# Tuning a helical minibinder against phosphoribosyl-ATP pyrophosphohydrolase

The target, a bacterial phosphoribosyl-ATP pyrophosphohydrolase: MTYSEKLEGTKINYPFDEWYEAYNSGLDQYTDENCDRAKIILDNLIEKLISLEETAPEEEKIGLFEEAVELLNILNEENDGSLIETSESKHLYALFDQIAIAAGLNPEKYGEGKGIASEWSEW

The starting design, a 65-residue minibinder: MNEEIKKELEAFMSDLKKELLKSAREVSKESKDNSIEALETISAMFDVLFAMQREVDKIKEALDQ

Backbone model:
């Protein structure tokens, strides 16, 4: 599989269908707007990783993960911490690690075993 | 001396990142009615920060030579 194909393939693990459905289950924080913003943040991470190319310095790839996680922090803070709680956090940590592996990174080097997102997450 | 300069560069970048995150939260609050535009603005702020970090990294590497 190519670098681009590996990165695009991680989108199968997106949680956002579940978030959109949660609104219909009475969880009012999962508005279309909040779900769209979260999805765009992840879509942008993947797009920027592809644009950097597989051989880009590790530090530059890590910066893109930092950006995505900090944007999720801001989104969650705007919603009083209600979008990303324990269940969502576990899913997102796994997703970010899968994206890191697809980008050619070793997630064991980050987060002291808690996952690459835990370097910056406030969730 | 070179270690002191590297420390000052690291402190500068740390302070700049803190100011960026503070500004990003202000942009988010002020653009609540247009949240996609706010996201694009904040992403552009990170692009500038990363470009500056790349230049600082080049300087730090040169100091190690």
């Amino acid at each position: 599989m190519t670098y681009s194909e590996k990165l695009e393939g991680t989108k199968i693990n997106y949680p956002f269908d579940e978030w959109y459905e949660a609104y219909n289950s009475g969880l009012d924080q999962y508005t279309d707007e909040n779900c769209d913003r979260a999805k765009i943040i992840l879509d942008n991470l993947i797009e920027k990783l592809i644009s950097l190319e597989e051989t880009a310095p590790e530090e530059e790839k890590i910066g893109l993960f930092e950006e995505a996680v900090e944007l999720l922090n801001i989104l969650n803070e705007e919603n009083d911490g209600s979008l990303i709680e324990t269940s969502e956090s576990k899913h997102l940590y796994a997703l970010f690690d899968q994206i890191a592996i697809a980008a050619g990174l070793n997630p064991e080097k980050y987060g002291e075993g808690k996952g690459i997102a835990s370097e910056w997450s406030e969730w | 001396m070179n270690e002191e300069i590297k420390k000052e560069l690291e402190a500068f970048m740390s302070d700049l990142k803190k100011e960026l995150l503070k500004s990003a939260r202000e942009v988010s609050k002020e653009s609540k009615d247009n949240s996609i535009e706010a996201l694009e603005t904040i992403s552009a702020m990170f692009d500038v920060l990363f470009a500056m970090q790349r230049e600082v990294d080049k300087i730090k590497e040169a100091l190690d030579q």

The site is mostly helical and rich in glutamate. The binder's first helix runs past target Glu66, Glu70, Glu77 and Glu78. Its second helix covers the hydrophobic target residues Ile40, Ile41 and Leu71, reaching from target Glu33 and Arg37 at one end to target Glu60 at the other.

All structures and outcomes here are computed rather than measured, and real binding may differ. Each round modifies the baseline, meaning the best design so far. Residues belong to the binder unless marked as the target's.

## Along the two helices

Round 1 combines Ile36Gly and Phe50Gln in the second helix. Ile36 rests against target Ile40, and Phe50 against target Gly63 and Glu67. Of baseline and variant, the better predicted binder is the baseline. Gly36 only grazes target Arg37, Gln50 hydrogen-bonds to the backbone of target Glu60, and Ser35 loses target Glu33. Reduced hydrophobic packing is a likely cause, though neither substitution is tested alone.

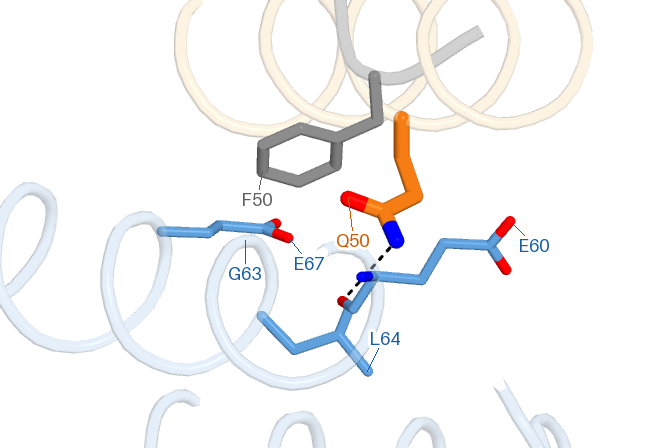
Phe50Gln, with the old side chain in gray, the new one in orange, and target Glu60, Gly63, Leu64 and Glu67 in blue. Throughout, dashed lines are the polar contacts of just the one model drawn; the text counts only contacts that most of the models share.

Round 2 makes Arg25His in the first helix, where arginine lies against target Ile74 and Glu77 and forms salt bridges with target Glu77 and Glu122. Under this substitution, predicted binding is worse. Histidine still touches target Ile74 and hydrogen-bonds to target Glu77, but the salt bridges vanish. A shorter, mostly neutral side chain probably suits this acidic patch less well.

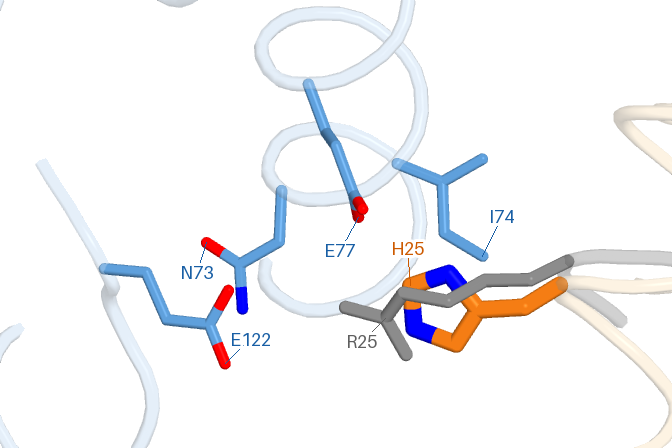
Arg25His beside target Asn73, Ile74, Glu77 and Glu122.

Round 3 pairs Ser35Pro with Phe46Trp. Near the start of the second helix, Ser35 touches target Glu33 and Arg37, hydrogen-bonding to the former; midway along, Phe46 lies on target Glu67 and Glu70. Modelled binding improves, and both substitutions enter the baseline. Proline keeps the packing without the hydrogen bond, tryptophan extends to target Glu66, and Phe50 gains target Leu64. Proline may steady the first helical turn, and the larger ring may cover more of the glutamates' nonpolar stems, but their contributions cannot be separated.

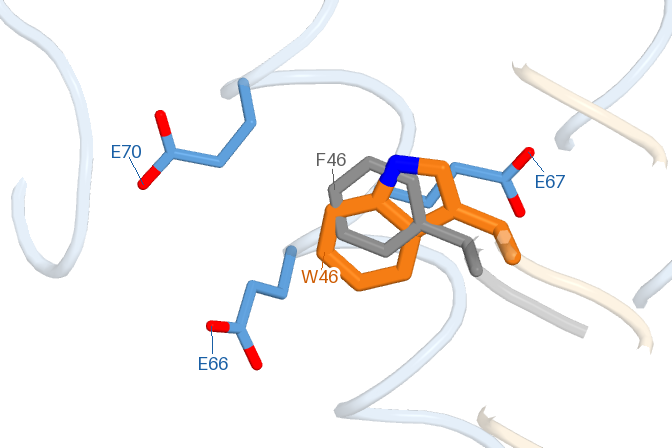
Phe46Trp beside target Glu66, Glu67 and Glu70.

## The ends of the second helix

Round 4 tries Ile36Lys, replacing a side chain that now packs against target Arg37 and Ile40. With lysine in place, binding is expected to be reduced. Lys36 only brushes target Ile40, Pro35 loses target Glu33, and Leu39 shifts from target Ile41 and Leu71 to target Asn44. A positive charge seems a poor match for a hydrophobic spot bordered by arginine.

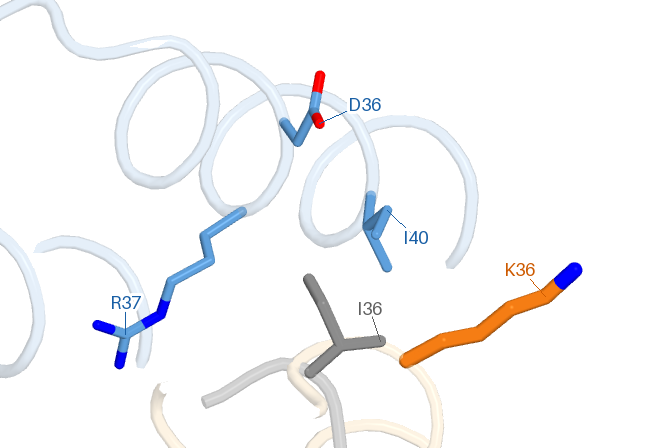
Ile36Lys with target Asp36, Arg37 and Ile40.

Round 5 puts Ile36Val against the same target residues. Computed recognition of the target is poorer than in the baseline. Valine hardly reaches target Ile40 and no longer meets target Arg37. Since it is also hydrophobic and branched, but one carbon smaller, reach appears to matter here as well as chemistry.

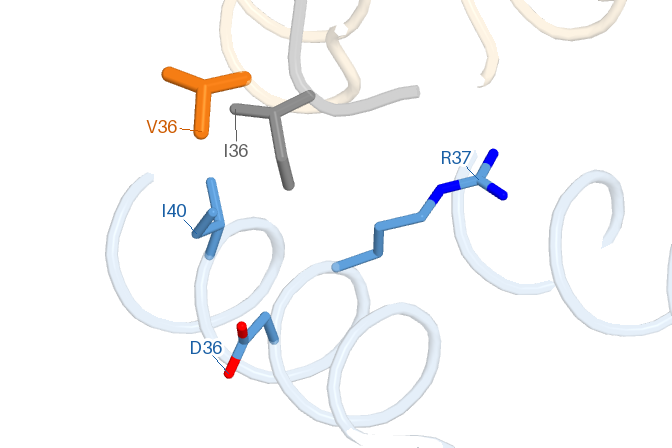
Ile36Val with target Asp36, Arg37 and Ile40.

Round 6 introduces Arg54Pro farther down the helix, where arginine leans on target Glu60 and forms a salt bridge with it. Of the two designs, the baseline is predicted to bind far better. Proline makes only glancing contact with that glutamate. It removes the charge pairing and, lacking a backbone amide hydrogen, probably disrupts the helix this far from its first turn.

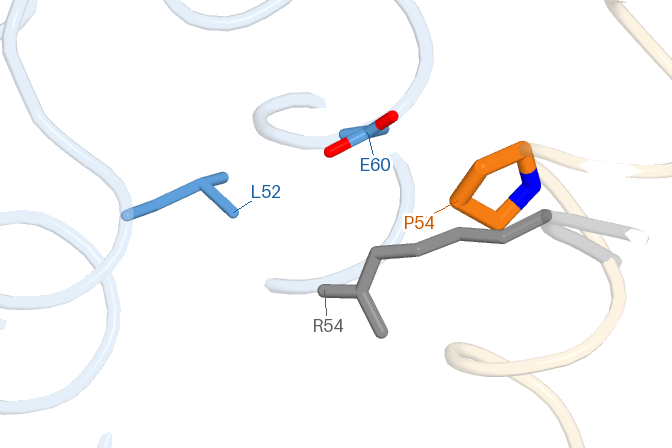
Arg54Pro near target Leu52 and Glu60.

## Around the connecting loop

Round 7 combines Ser28Lys and Pro35Trp on either side of the binder's loop. In the baseline, Ser28 hydrogen-bonds to target Arg37 and Glu78, while Pro35 sits against target Glu33 and Arg37. Under these substitutions, modelled binding is far worse. The binder cannot be placed reliably, so its new contacts are unknown. Either larger side chain could crowd this end of the site.

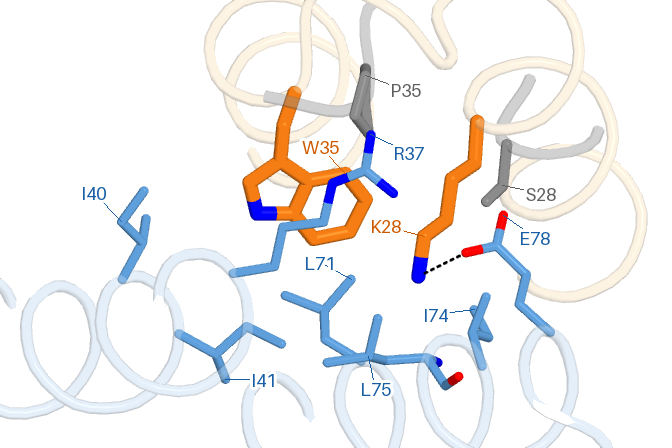
Ser28Lys and Pro35Trp among target residues including Arg37, Ile40, Ile74 and Glu78.

Round 8 reverses a loop charge with Lys32Glu, where lysine only skims target Glu33. Predicted binding remains comparable, and the baseline keeps lysine. The new glutamate is just as marginal a neighbour of target Glu33, which suggests the position is too peripheral for its charge to matter much.

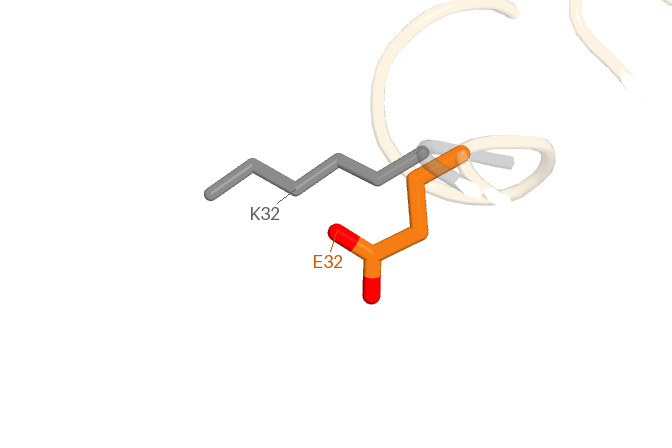
Lys32Glu, with no target residue near enough to show.

Round 9 tests Ser28Lys alone, replacing the serine that bonds to target Arg37 and Glu78. With this substitution applied, binding is expected to be greatly reduced. Again no trustworthy arrangement of the complex emerges. Lysine is therefore enough to cause a loss like that of round 7, perhaps because it is too long for the space. The effect of Trp35 alone remains unknown.

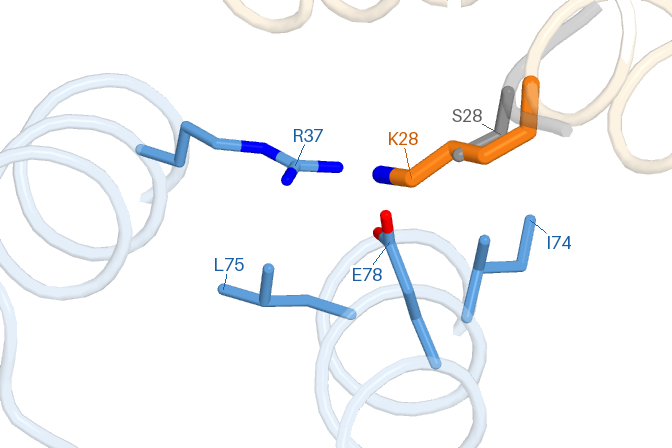
Ser28Lys with target Arg37, Ile74, Leu75 and Glu78.

Round 10 makes Pro35Tyr, exchanging the proline that rests on target Glu33 and Arg37. In this variant, predicted recognition is poorer than in the baseline. Tyrosine retains only target Arg37, and distant packing also slips: Lys17 from target Glu66, Phe50 from target Leu64, and Arg54 from target Glu60. The bulky ring may nudge the whole binder out of position.

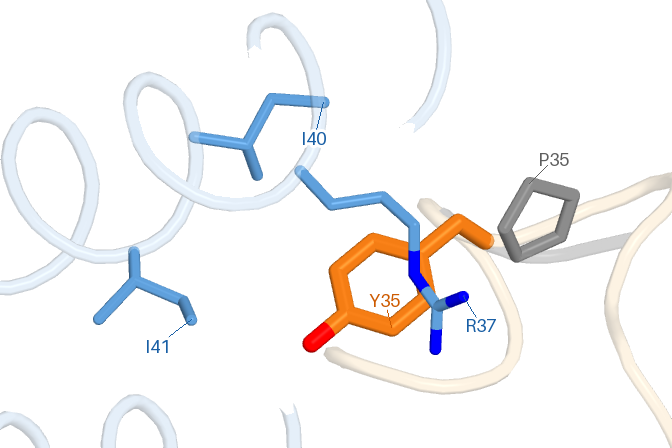
Pro35Tyr near target Arg37, Ile40 and Ile41, with the old binder overlaid on the new pose.

Round 11 introduces Ser31Asn at a loop position with no lasting contact with the target. Of the two designs, the better predicted binder is the variant, which becomes the baseline. Asparagine makes no consistent contact either, so the contacts do not explain the gain. An effect on loop shape is one possibility.

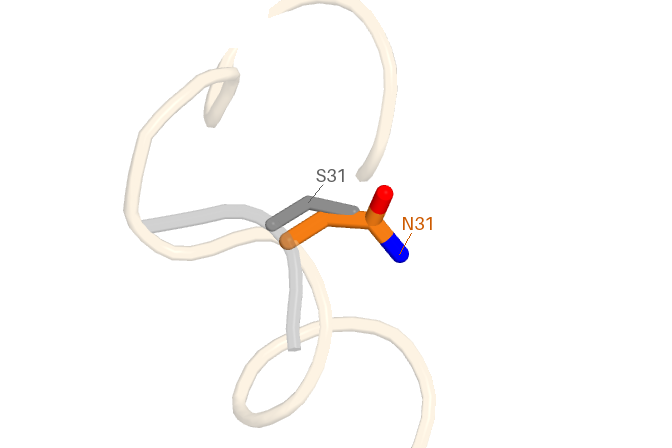
Ser31Asn, with no target residue close enough to draw.

## The central face and its edges

Round 12 tries Trp46His, where tryptophan spans target Glu66, Glu67 and Glu70. Under this substitution, computed binding is far worse. The binder's placement becomes too uncertain to assign contacts. Histidine is aromatic but smaller and more polar, so the position probably depends on a broad, largely nonpolar ring surface.

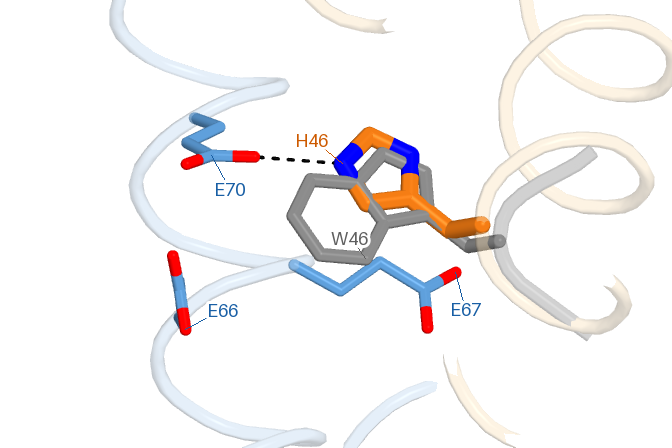
Trp46His beside target Glu66, Glu67 and Glu70.

Round 13 makes Glu40Phe in the second helix, where glutamate has no stable partner on the target. Predicted binding improves, and the substitution is carried forward. Phenylalanine settles against target Ile40, although Leu39 loses target Leu71. The likely benefit is fuller cover of a hydrophobic patch, perhaps helped by removing a negative charge near an acidic target.

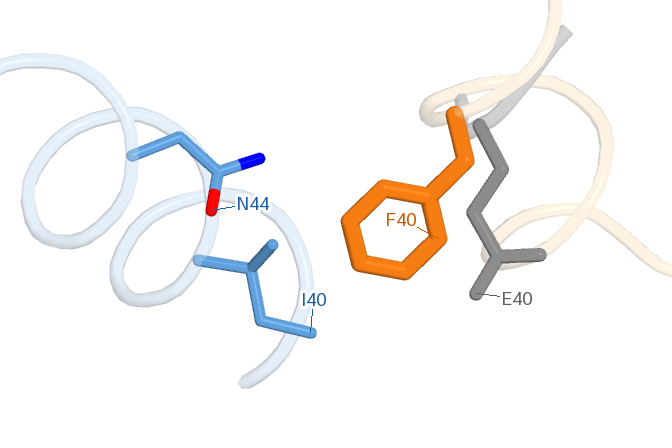
Glu40Phe beside target Ile40 and Asn44.

Round 14 tests Ser28His, replacing a serine that in this baseline hydrogen-bonds to target Glu78. With histidine there, binding is expected to fall sharply. His28 hydrogen-bonds to target Arg37 and presses on target Glu78, and Leu39 regains target Leu71, but Arg25 loses its salt bridge to target Glu122. Together with the lysine result, this suggests that position 28 needs a small side chain, even when a larger one finds new contacts.

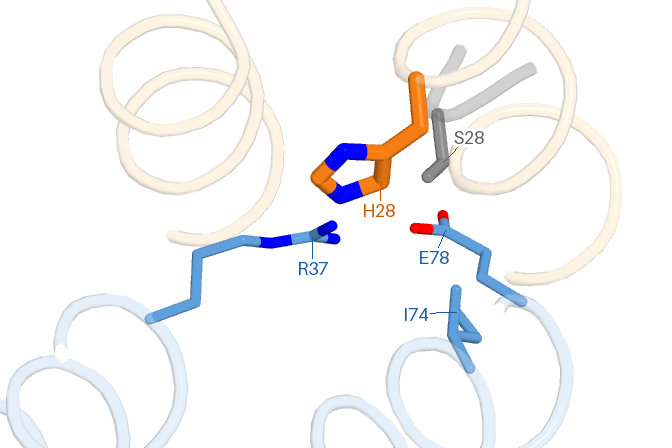
Ser28His with target Arg37, Ile74 and Glu78.

Round 15 combines Trp46Asn and Phe50Arg. Trp46 covers target Glu66, Glu67 and Glu70, and Phe50 covers target Gly63 and Leu64. Modelled recognition is far poorer than in the baseline. Asn46 keeps only target Glu67, while Arg50 preserves the packing but brings its positive charge near target Lys48. Lys17 and Arg25 also stop packing against target Glu66 and Ile74, respectively. Lost aromatic surface and charge repulsion may both contribute.

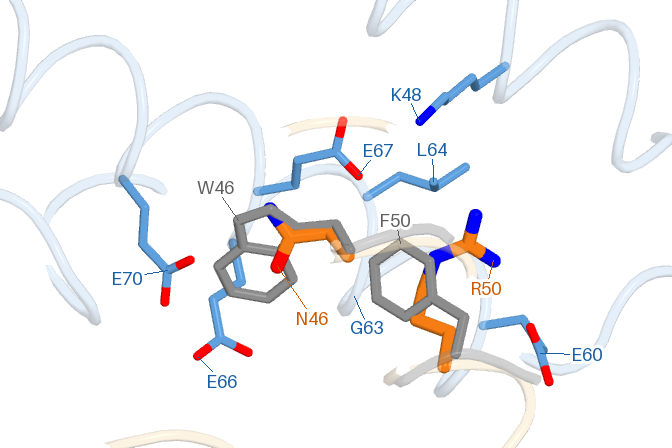
Trp46Asn and Phe50Arg among target residues including Lys48, Gly63, Leu64, Glu66, Glu67 and Glu70.

Round 16 pairs Ile36Thr with Arg54Glu. Ile36 lies against target Arg37 and Ile40, and Arg54 forms its salt bridge with target Glu60. The baseline is by far the better predicted binder of the two. Threonine scarcely touches the isoleucine's partners, and Glu54 faces target Glu60 with a like charge. Weaker packing and repulsion both fit the earlier rounds, though their shares are unknown.

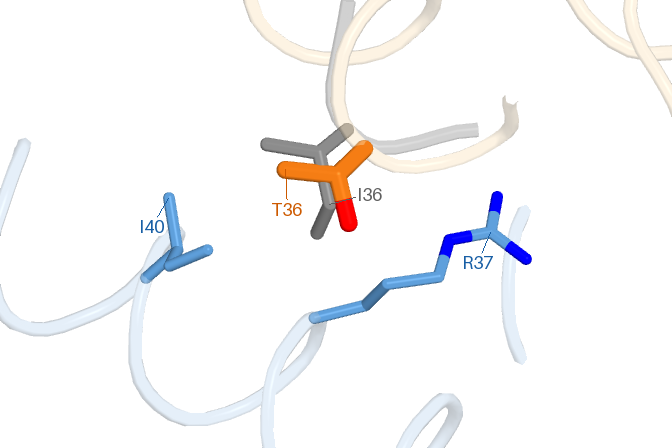
Ile36Thr with target Arg37 and Ile40.

Round 17 makes Leu21Ala in the first helix, where leucine rests on target Glu70. Under this substitution, predicted binding is worse. Alanine holds no regular contact with the target; elsewhere, Leu39 regains target Leu71, and Asp57 approaches the similarly charged target Glu59. Leucine's length is probably needed to bridge the gap to the target.

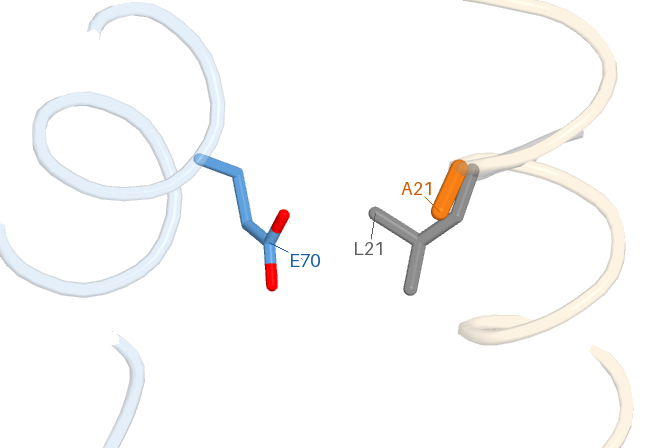
Leu21Ala beside target Glu70.

## The interface as a whole

The best design is the round 13 variant, carrying Ser31Asn, Ser35Pro, Glu40Phe and Phe46Trp. It is predicted to bind far better than the start, and its interface is modelled with confidence.

Its sequence: MNEEIKKELEAFMSDLKKELLKSAREVSKENKDNPIEALFTISAMWDVLFAMQREVDKIKEALDQ

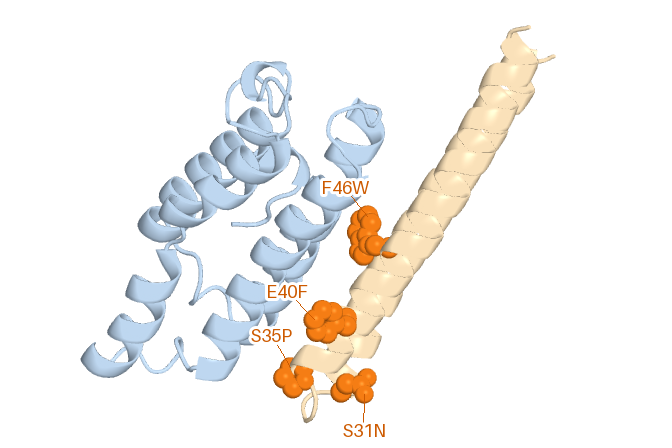
The final complex, with the target in pale blue, the binder in pale orange, and side chains that differ from the start as orange spheres.

The predictions favor a binder that offers this acidic target substantial nonpolar surface: tryptophan at 46 across the glutamate stems, leucine at 21, and isoleucine at 36 with phenylalanine at 40 around target Ile40. Phenylalanine at 50 fits this picture, although it is only ever replaced alongside another residue. Arginines at 25 and 54 supply the favored charge pairs with target Glu77, Glu122 and Glu60. Around the loop, the preference is for a small hydrogen-bonding serine at 28, a compact proline at 35 and, for unclear reasons, asparagine at 31. Lys17, Leu39, Ile42, Ser43 and Asp47 also line the interface but remain untested.

The same predictions argue against bulky side chains at 28 or 35, smaller or more polar ones at 36 and 46, a shortened one at 21, and any substitution that gives up the salt bridges at 25 or 54, particularly a proline within the helix at 54.